# A nanobody against a YhcG N-terminal domain

A tryptophan sits in a helix of our target, a bacterial YhcG N-terminal domain-containing protein. Its broad ring belongs to a site that also offers other aromatic side chains, polar asparagines and positively charged arginines and lysine.

Target sequence: MEIAHISQEYIQAVKDIKSAILKSRYAAAKQANKELLKLYYSVGGYVSAHSRDGYWGSNAIESIAKGLQQELPGLRGFSARNIKNMRMFYEQWSP

The binder is a 113-residue nanobody with the starting sequence: DVQLVESGGGLVQPGGSLRLSCAASESISDDDFMAWYRQGPGEQRELVAVIFPGDETKYADSVKGRFTISRDNAKNMVYLLMSNLRPEDTAVYYCNRLSDRPWGQGTQVTVSS

Backbone model:
Amino acid sequence: MEIAHISQEYIQAVKDIKSAILKSRYAAAKQANKELLKLYYSVGGYVSAHSRDGYWGSNAIESIAKGLQQELPGLRGFSARNIKNMRMFYEQWSP
Amino acid sequence: DVQLVESGGGLVQPGGSLRLSCAASESISDDDFMAWYRQGPGEQRELVAVIFPGDETKYADSVKGRFTISRDNAKNMVYLLMSNLRPEDTAVYYCNRLSDRPWGQGTQVTVSS
Repeated sequence: MEIAHISQEYIQAVKDIKSAILKSRYAAAKQANKELLKLYYSVGGYVSAHSRDGYWGSNAIESIAKGLQQELPGLRGFSARNIKNMRMFYEQWSP
Repeated sequence: DVQLVESGGGLVQPGGSLRLSCAASESISDDDFMAWYRQGPGEQRELVAVIFPGDETKYADSVKGRFTISRDNAKNMVYLLMSNLRPEDTAVYYCNRLSDRPWGQGTQVTVSS
């Protein structure tokens, strides 16, 4: 009786706290993705300005990608292809 | 080189819906940008939808609210759900890893009454 009452009493509290934890985790992950999108846009703009004005030589983006890997070992999402993707994203959808 | 094959196009009435599919020959990384482009008759190819790492999405103003890009990396698939289609959506639709070349054959979508 007492164990069943205590268990029943805490089951609802566990459900409520679990729901709050999962909601908070989802919101944090979503905010992190939004910040990463802002970073992609900023990098895209930087690369667009420097590569399209003829300021950089050929293969500059490839060299930058390699330099980023050296400076930030384990960096993900900043291959030369993805840096070009960030440039295209900026150029296609900037005012 | 990854190869991307588009399918699911067809002839639909205005206001209709279609789901386009894009099958990749190799695994699609969670870190990849994936996109749908389209090219209408006599027009330049335009970017219509992008899905980013973390599954954020962005759309051209002309399709916002009507098109939904999604992906299933376990199946190496990218999708474009198109609803409330209009005659101006008539085009060949292409899937690509933004900036990748060459383009696939595309899939024709024709919206006509």

Numbering runs sequentially along each chain and follows no antibody scheme. All structures and outcomes here come from computation, with nothing measured in the laboratory. Each variant is built on, and compared with, the best design so far, which we call the baseline.

At the start, the binder's CDR1 loop meets the target's arginines and the surface around its Asn82. CDR2 reaches the target's Leu37, Tyr40, Phe89 and Trp93, while CDR3 lies along its Arg81, Lys84 and Asn85.

## Leucine in place of Arg97

This variant is predicted to bind about as well as the baseline. In CDR3, Arg97 rests against the target's Arg81, putting two positive charges close together. Leucine removes that repulsion but also gives up the contact, and only grazes the target's Asn85. Gain and loss may cancel. We keep arginine.

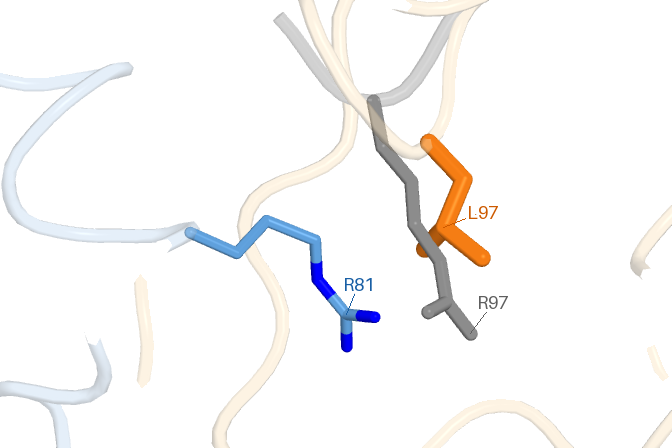
Leucine in place of Arg97 near the target's Arg81, with the old side chain gray, the new one orange and target residues blue, as in all close-ups. Throughout, dashed lines are the polar contacts of just the one model drawn; the description keeps to bonds found in a majority of the models.

## Threonine in place of Gly54, serine in place of Lys58

Checked in silico, this CDR2 pair looks like a downgrade and is dropped. The backbone of Gly54 hydrogen-bonds to the target's Asn33, and Lys58 lies against the target's Phe89 and Trp93. The variant cannot be placed reliably. Threonine may restrict the loop, or serine may be too short to cover the rings, but we cannot separate these effects.

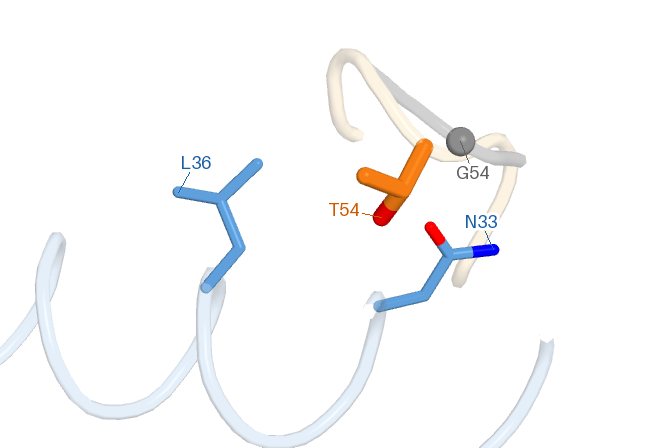
Threonine in place of Gly54, laid onto the earlier design's pose, with the target's Asn33 and Leu36.

## Leucine in place of Arg97, tyrosine in place of Ser99

Predicted engagement of the target wanes, and the baseline stands. Besides the Arg97 contact already described, the pair disturbs CDR3's Ser99, which touches the target's Lys84 and hydrogen-bonds to its backbone and to neighboring Asn85. No dependable pose emerges. Since Leu97 alone is neutral, suspicion falls on tyrosine, whose ring may not fit where a small hydroxyl does.

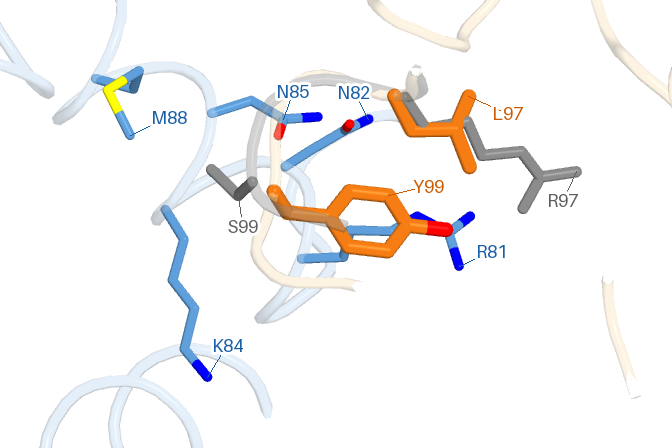
Leu97 and Tyr99, laid onto the earlier design's pose, with the target's Arg81, Asn82, Lys84, Asn85 and Met88.

## Methionine in place of Lys58

The binder bearing Met58 performs like the baseline in the model. Methionine lies against the target's Phe89 and Trp93 just as lysine does. Both have long, flexible chains, suggesting that these rings use the hydrocarbon length more than the terminal charge. Lysine stays.

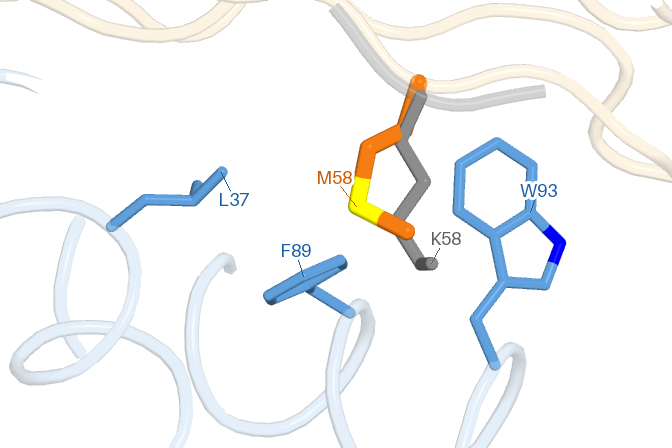
Methionine in place of Lys58, with the target's Leu37, Phe89 and Trp93.

## Methionine in place of both Phe33 and Leu98

With both methionines, the binder plausibly binds about the same, according to the calculation. Phe33 in CDR1 nestles among the target's Tyr40, Asn82, Asn85 and Met86, and Leu98 in CDR3 touches that same Asn85. The variant's pose is uncertain, so the tie deserves caution and we cannot say which contacts survive. Neither mutation is adopted here.

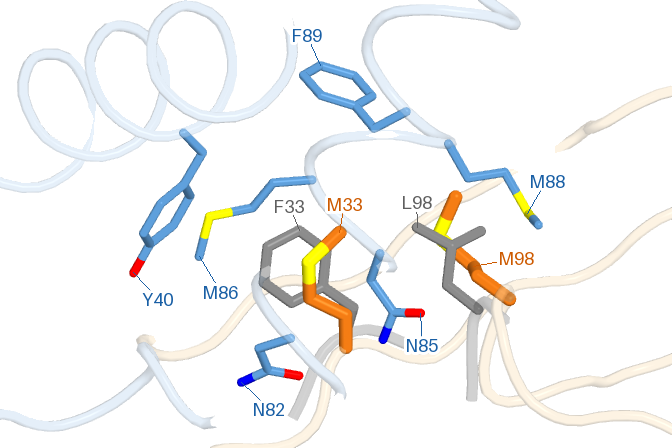
Met33 and Met98, with the target's Tyr40, Asn82, Asn85, Met86, Met88 and Phe89.

## Valine in place of Phe33

The Val33 form is predicted to grip less tightly and is discarded. Phenylalanine spans the target surface from Tyr40 to Met86, whereas the valine variant finds no trustworthy position. Valine is short and branches next to the backbone, so it probably cannot reach across this space.

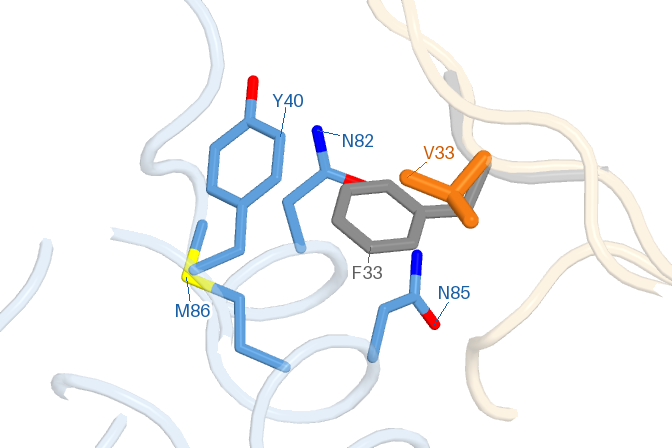
Valine in place of Phe33, laid onto the earlier design's pose, with the target's Tyr40, Asn82, Asn85 and Met86.

## Leucine in place of Phe33, phenylalanine in place of Tyr59

This variant is expected to bind less avidly than the baseline, which we retain. Tyr59 in CDR2 only brushes the target's Trp93, while Phe33 is deeply engaged. The new contacts cannot be modelled with confidence. Exchanging a flat ring for branched leucine seems a larger disturbance than losing a hydroxyl, though neither mutation is isolated.

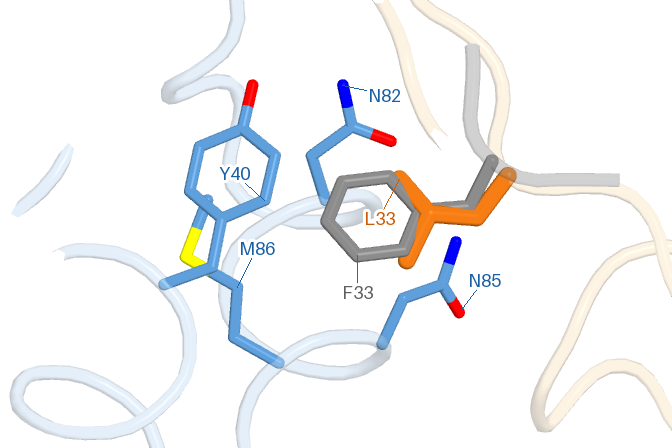
Leucine in place of Phe33, with the target's Tyr40, Asn82, Asn85 and Met86.

## Leucine in place of Phe33, phenylalanine in place of Pro53

In silico, this combination looks like a step down and is set aside. Both original residues, Phe33 and CDR2's Pro53, lean on the target's Tyr40, and the variant has no reliable pose. Replacing proline adds bulk and frees the backbone, so the pair may unsettle two supports for one target ring.

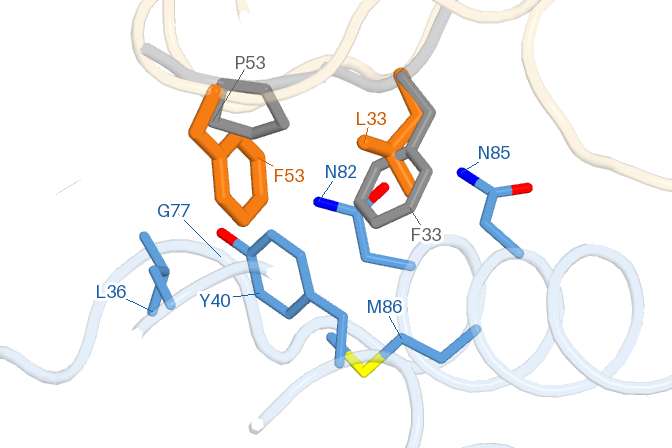
Leu33 and Phe53, laid onto the earlier design's pose, with the target's Leu36, Tyr40, Gly77, Asn82, Asn85 and Met86.

## Phenylalanine in place of Leu98

Computed engagement persists essentially unchanged. Leucine touches the target's Asn85, and the larger phenylalanine extends to its Met88 and Phe89 as well. There appears to be room for a ring, but the added contacts do not explain why nothing is gained. Leucine remains.

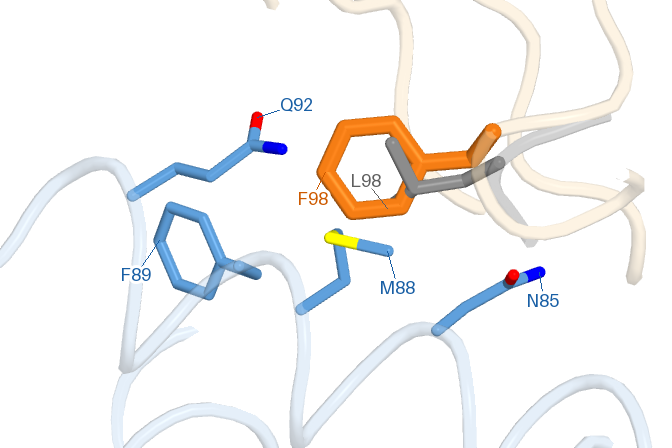
Phenylalanine in place of Leu98, with the target's Asn85, Met88, Phe89 and Gln92.

## Glutamine in place of Asp31, leucine in place of Phe33

The binder bearing this CDR1 pair underperforms the baseline in prediction and is dropped. Asp31 lies against the target's loop residues Arg76 and Gly77, forms a salt bridge with that arginine, and makes a backbone hydrogen bond to the target's Asn82. The variant's placement is unresolved, but neutral glutamine cannot make a salt bridge. Every Leu33 variant fares worse, although each carries a second mutation that could be responsible.

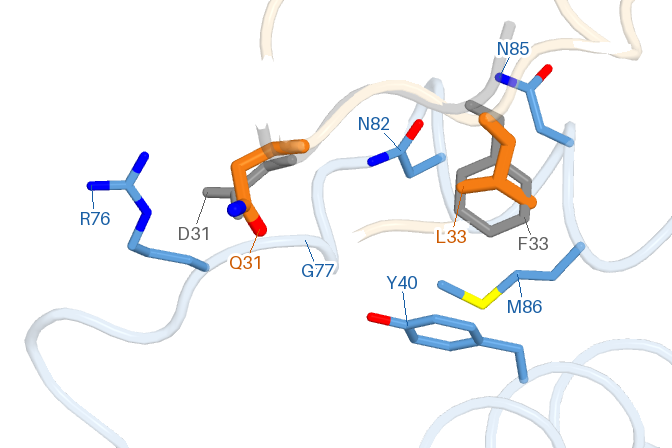
Gln31 and Leu33, with the target's Tyr40, Arg76, Gly77, Asn82, Asn85 and Met86.

## Isoleucine in place of Glu56

With Ile56, the model suggests that the binder binds better. Glu56 in CDR2 merely skims the target's Lys30, Asn33, Lys34 and Leu37. Isoleucine settles against the target's Asn33, Leu36 and Leu37. Covering these helical leucines with a nonpolar side chain is apparently worth more than a loosely held charge near lysines. Ile56 joins the baseline.

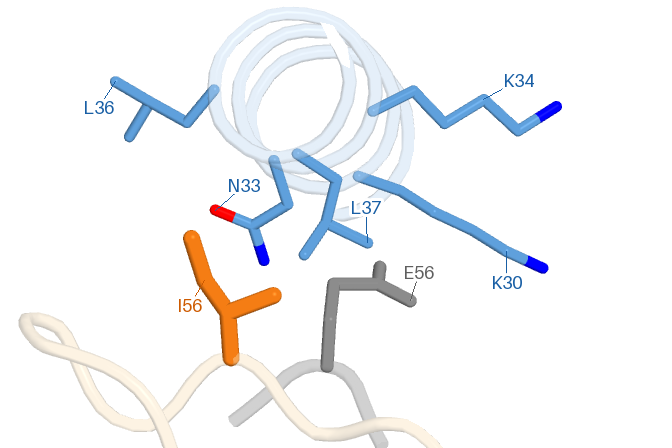
Isoleucine in place of Glu56, with the target's Lys30, Asn33, Lys34, Leu36 and Leu37.

## Tyrosine in place of Phe52

The Tyr52 form has a weaker predicted grip, so the baseline is unchanged. Either ring at this CDR2 position meets the target's Leu37, Tyr40 and Phe89. Elsewhere, Phe33 gains a backbone hydrogen bond to the target's Asn82 and Pro53 reaches its Gly77, but Ile56 loses contact with its Leu37. In this setting the hydroxyl may shift the loop at the isoleucine's expense.

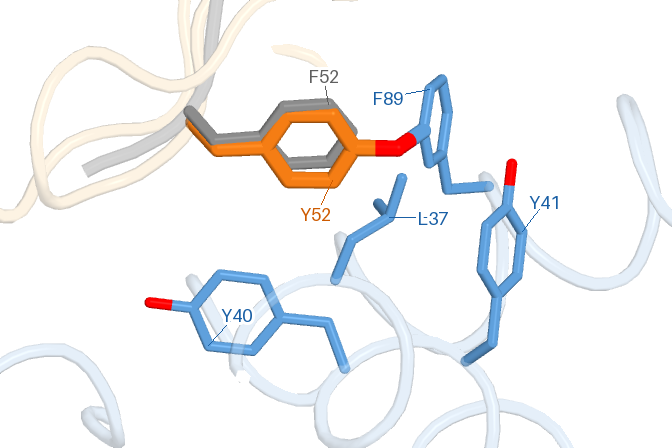
Tyrosine in place of Phe52, with the target's Leu37, Tyr40, Tyr41 and Phe89.

## Proline in place of Val50, tyrosine in place of Phe52

This variant is predicted to bind more avidly, and both mutations enter the baseline. Val50 in CDR2 touches the target's Trp93, while proline touches its Phe89 too. Tyr52 keeps the partners of Phe52. The binder's Phe33 and Ala35 also reach the target's Phe89, and Phe33 gains the backbone bond to Asn82, although Leu98 leaves the target's Asn85 and Met88.

Since tyrosine alone is unfavorable, proline makes the difference, perhaps by seating the binder more closely around the target's Phe89. We do not know how proline would fare without tyrosine.

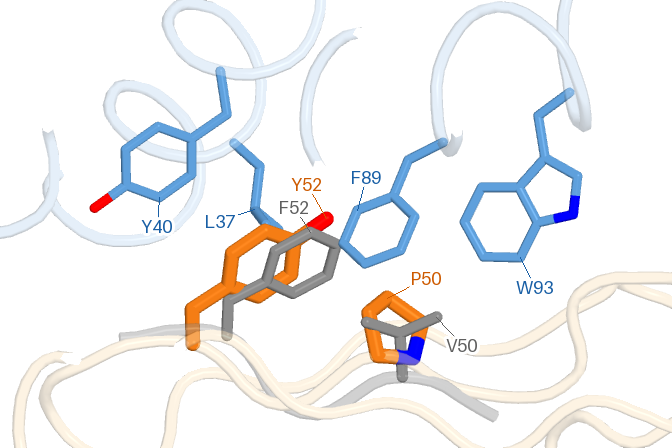
Pro50 and Tyr52, with the target's Leu37, Tyr40, Phe89 and Trp93.

## Tryptophan in place of Leu98

Checked computationally, Trp98 looks like a severe downgrade and is not kept. In the current baseline, Leu98 rests against the target's Arg81, and the variant yields no credible pose. The large indole may be hard to accommodate while the binder's Arg97 also presses on that target residue.

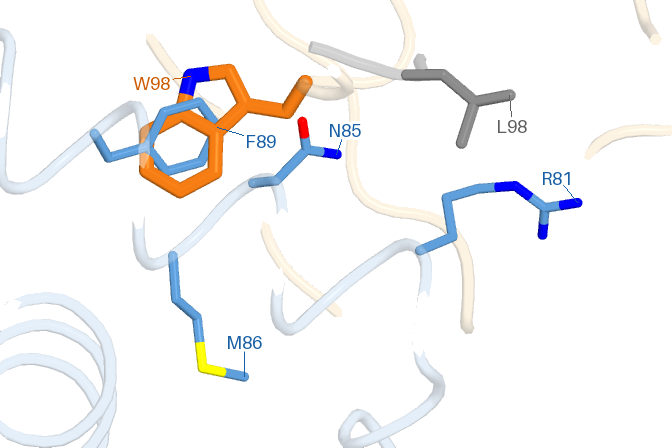
Tryptophan in place of Leu98, laid onto the earlier design's pose, with the target's Arg81, Asn85, Met86 and Phe89.

## Asparagine in place of Tyr59, methionine in place of Asp100

Modelled engagement falls sharply, and we reject the pair. Tyr59 makes only glancing contact with the target's Trp93, but Asp100 in CDR3 forms a salt bridge with the target's Lys84. The variant cannot be positioned with assurance. Losing the charge pair is a reasonable explanation, though asparagine may contribute.

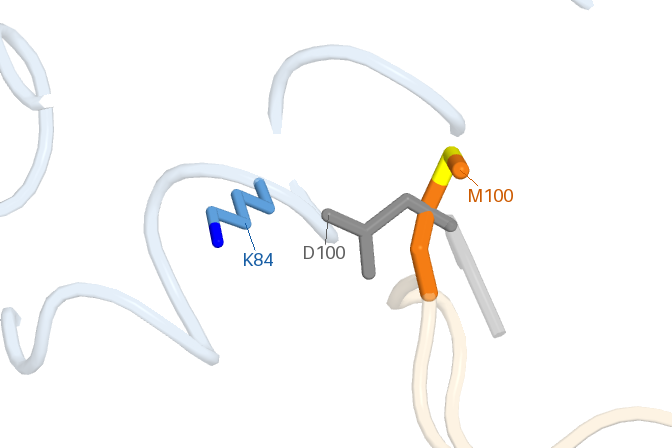
Methionine in place of Asp100, with the target's Lys84.

## Phenylalanine in place of Asp32, arginine in place of Tyr52

The binder bearing these mutations falls far below the baseline in the calculation and is discarded. Asp32 in CDR1 forms a salt bridge with the target's Arg81, and Tyr52 covers the target's Leu37, Tyr40 and Phe89. No convincing pose remains. One mutation removes a matched charge and the other brings charge to a largely nonpolar patch, so either could be costly.

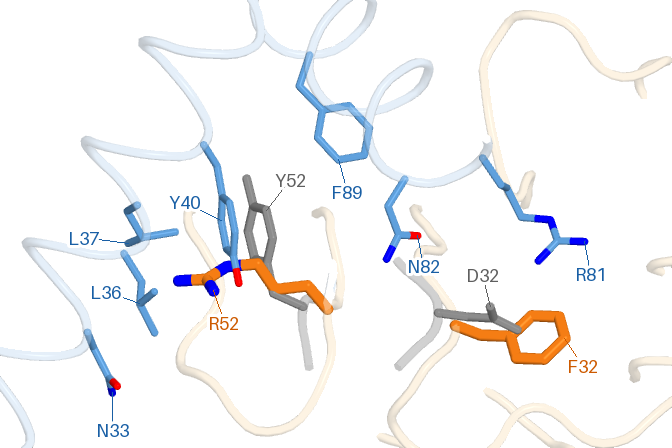
Phe32 and Arg52, laid onto the earlier design's pose, with the target's Asn33, Leu36, Leu37, Tyr40, Arg81, Asn82 and Phe89.

## Methionine in place of Phe33

With Met33, the binder plausibly binds better, the model indicates. Methionine preserves the contacts with the target's Tyr40, Asn82, Asn85, Met86 and Phe89 and the backbone hydrogen bond to Asn82, and it adds another to Asn85. Its long, unbranched chain may follow this surface in a way valine and leucine cannot. The earlier tie involved Met98 and a different baseline. Met33 is carried forward.

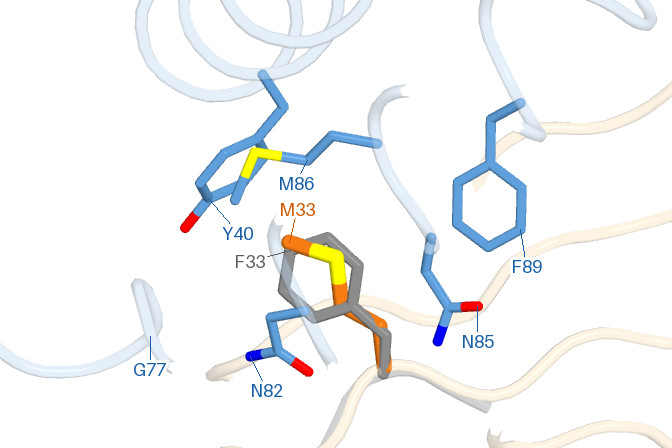
Methionine in place of Phe33, with the target's Tyr40, Gly77, Asn82, Asn85, Met86 and Phe89.

## Alanine in place of Asp100

The Ala100 form is predicted to grip far less tightly, so aspartate stays. Alanine removes the carboxylate that pairs with the target's Lys84, and the binding pose becomes uncertain. This single mutation isolates the position and supports the inference that the salt bridge matters greatly.

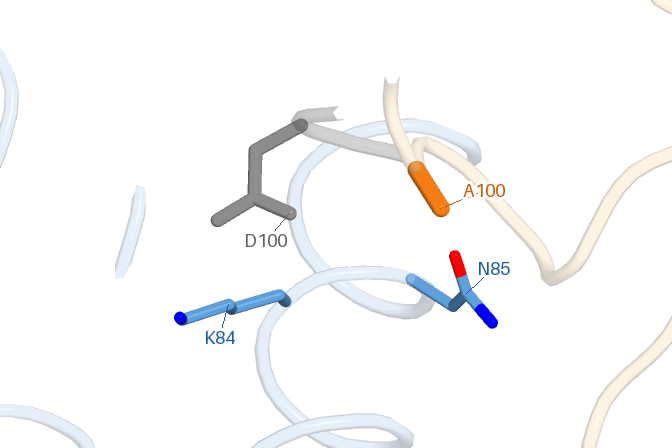
Alanine in place of Asp100, laid onto the earlier design's pose, with the target's Lys84 and Asn85.

## Glycine in place of Arg97, tryptophan in place of Leu98

This variant is expected to bind more avidly and becomes the baseline. Glycine removes the positive charge beside the target's Arg81, keeps this position's backbone hydrogen bond to the target's Asn85, and adds one to Arg81. Tryptophan lies against that arginine, as leucine did, and the binder's Asp32 now presses against it too. Met33 loses its hydrogen bond to the target's Asn85.

Glycine may make room for the indole, a good partner for arginine. However, Gly97 is never tested alone, and Met33 has arrived since the earlier Trp98 variant, so credit belongs to the pair in this setting.

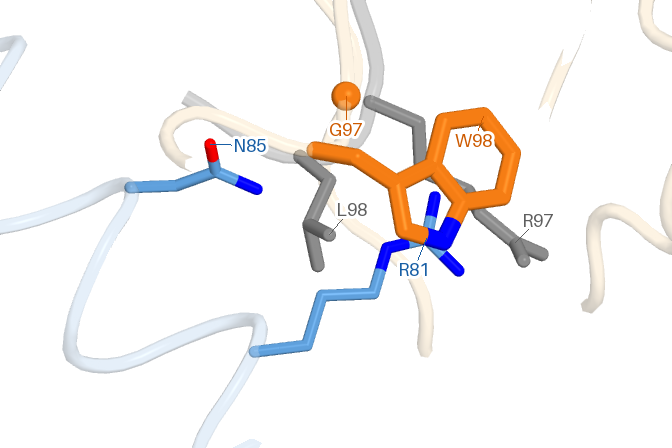
Gly97 and Trp98, with the target's Arg81 and Asn85.

## The resulting design

The best design overall carries Met33, Pro50, Tyr52, Ile56, Gly97 and Trp98. It is predicted to bind far better than the starting nanobody, with a confidently modelled interface.

Final sequence: DVQLVESGGGLVQPGGSLRLSCAASESISDDDMMAWYRQGPGEQRELVAPIYPGDITKYADSVKGRFTISRDNAKNMVYLLMSNLRPEDTAVYYCNGWSDRPWGQGTQVTVSS

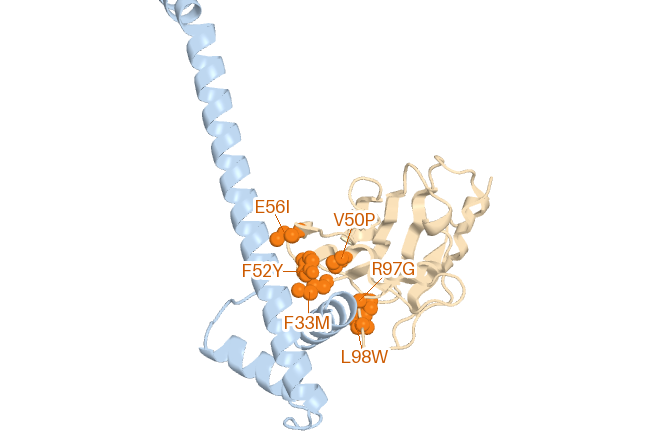
The whole final complex, with the target pale blue, the binder pale orange and side chains that differ from the start as orange spheres.

## What this target wants from a binder

The predictions favor nonpolar coverage of the target's helices. Flexible methionine at binder position 33 spans the target surface around Tyr40, Met86 and Phe89. Proline at 50, paired with tyrosine at 52, covers the target's Leu37, Tyr40, Phe89 and Trp93, while isoleucine at 56 suits its Leu36 and Leu37. A long chain at 58 lies against the target's Trp93. Framework residues Tyr37, Leu47 and Trp103, never varied here, extend the binder's contact across the target's Met88, Phe89, Gln92 and Trp93.

They also favor acidic partners for the target's positive charges: binder Asp31 for Arg76, Asp32 for Arg81 and, with the clearest evidence, Asp100 for Lys84. Beside the target's Arg81, they prefer glycine and tryptophan together at binder positions 97 and 98.

The models argue against removing those aspartates, placing valine or probably leucine at 33, and putting a bulky ring at 99. They also disfavor Tyr52 without Pro50, and Trp98 next to Arg97, so neighboring positions are best judged together.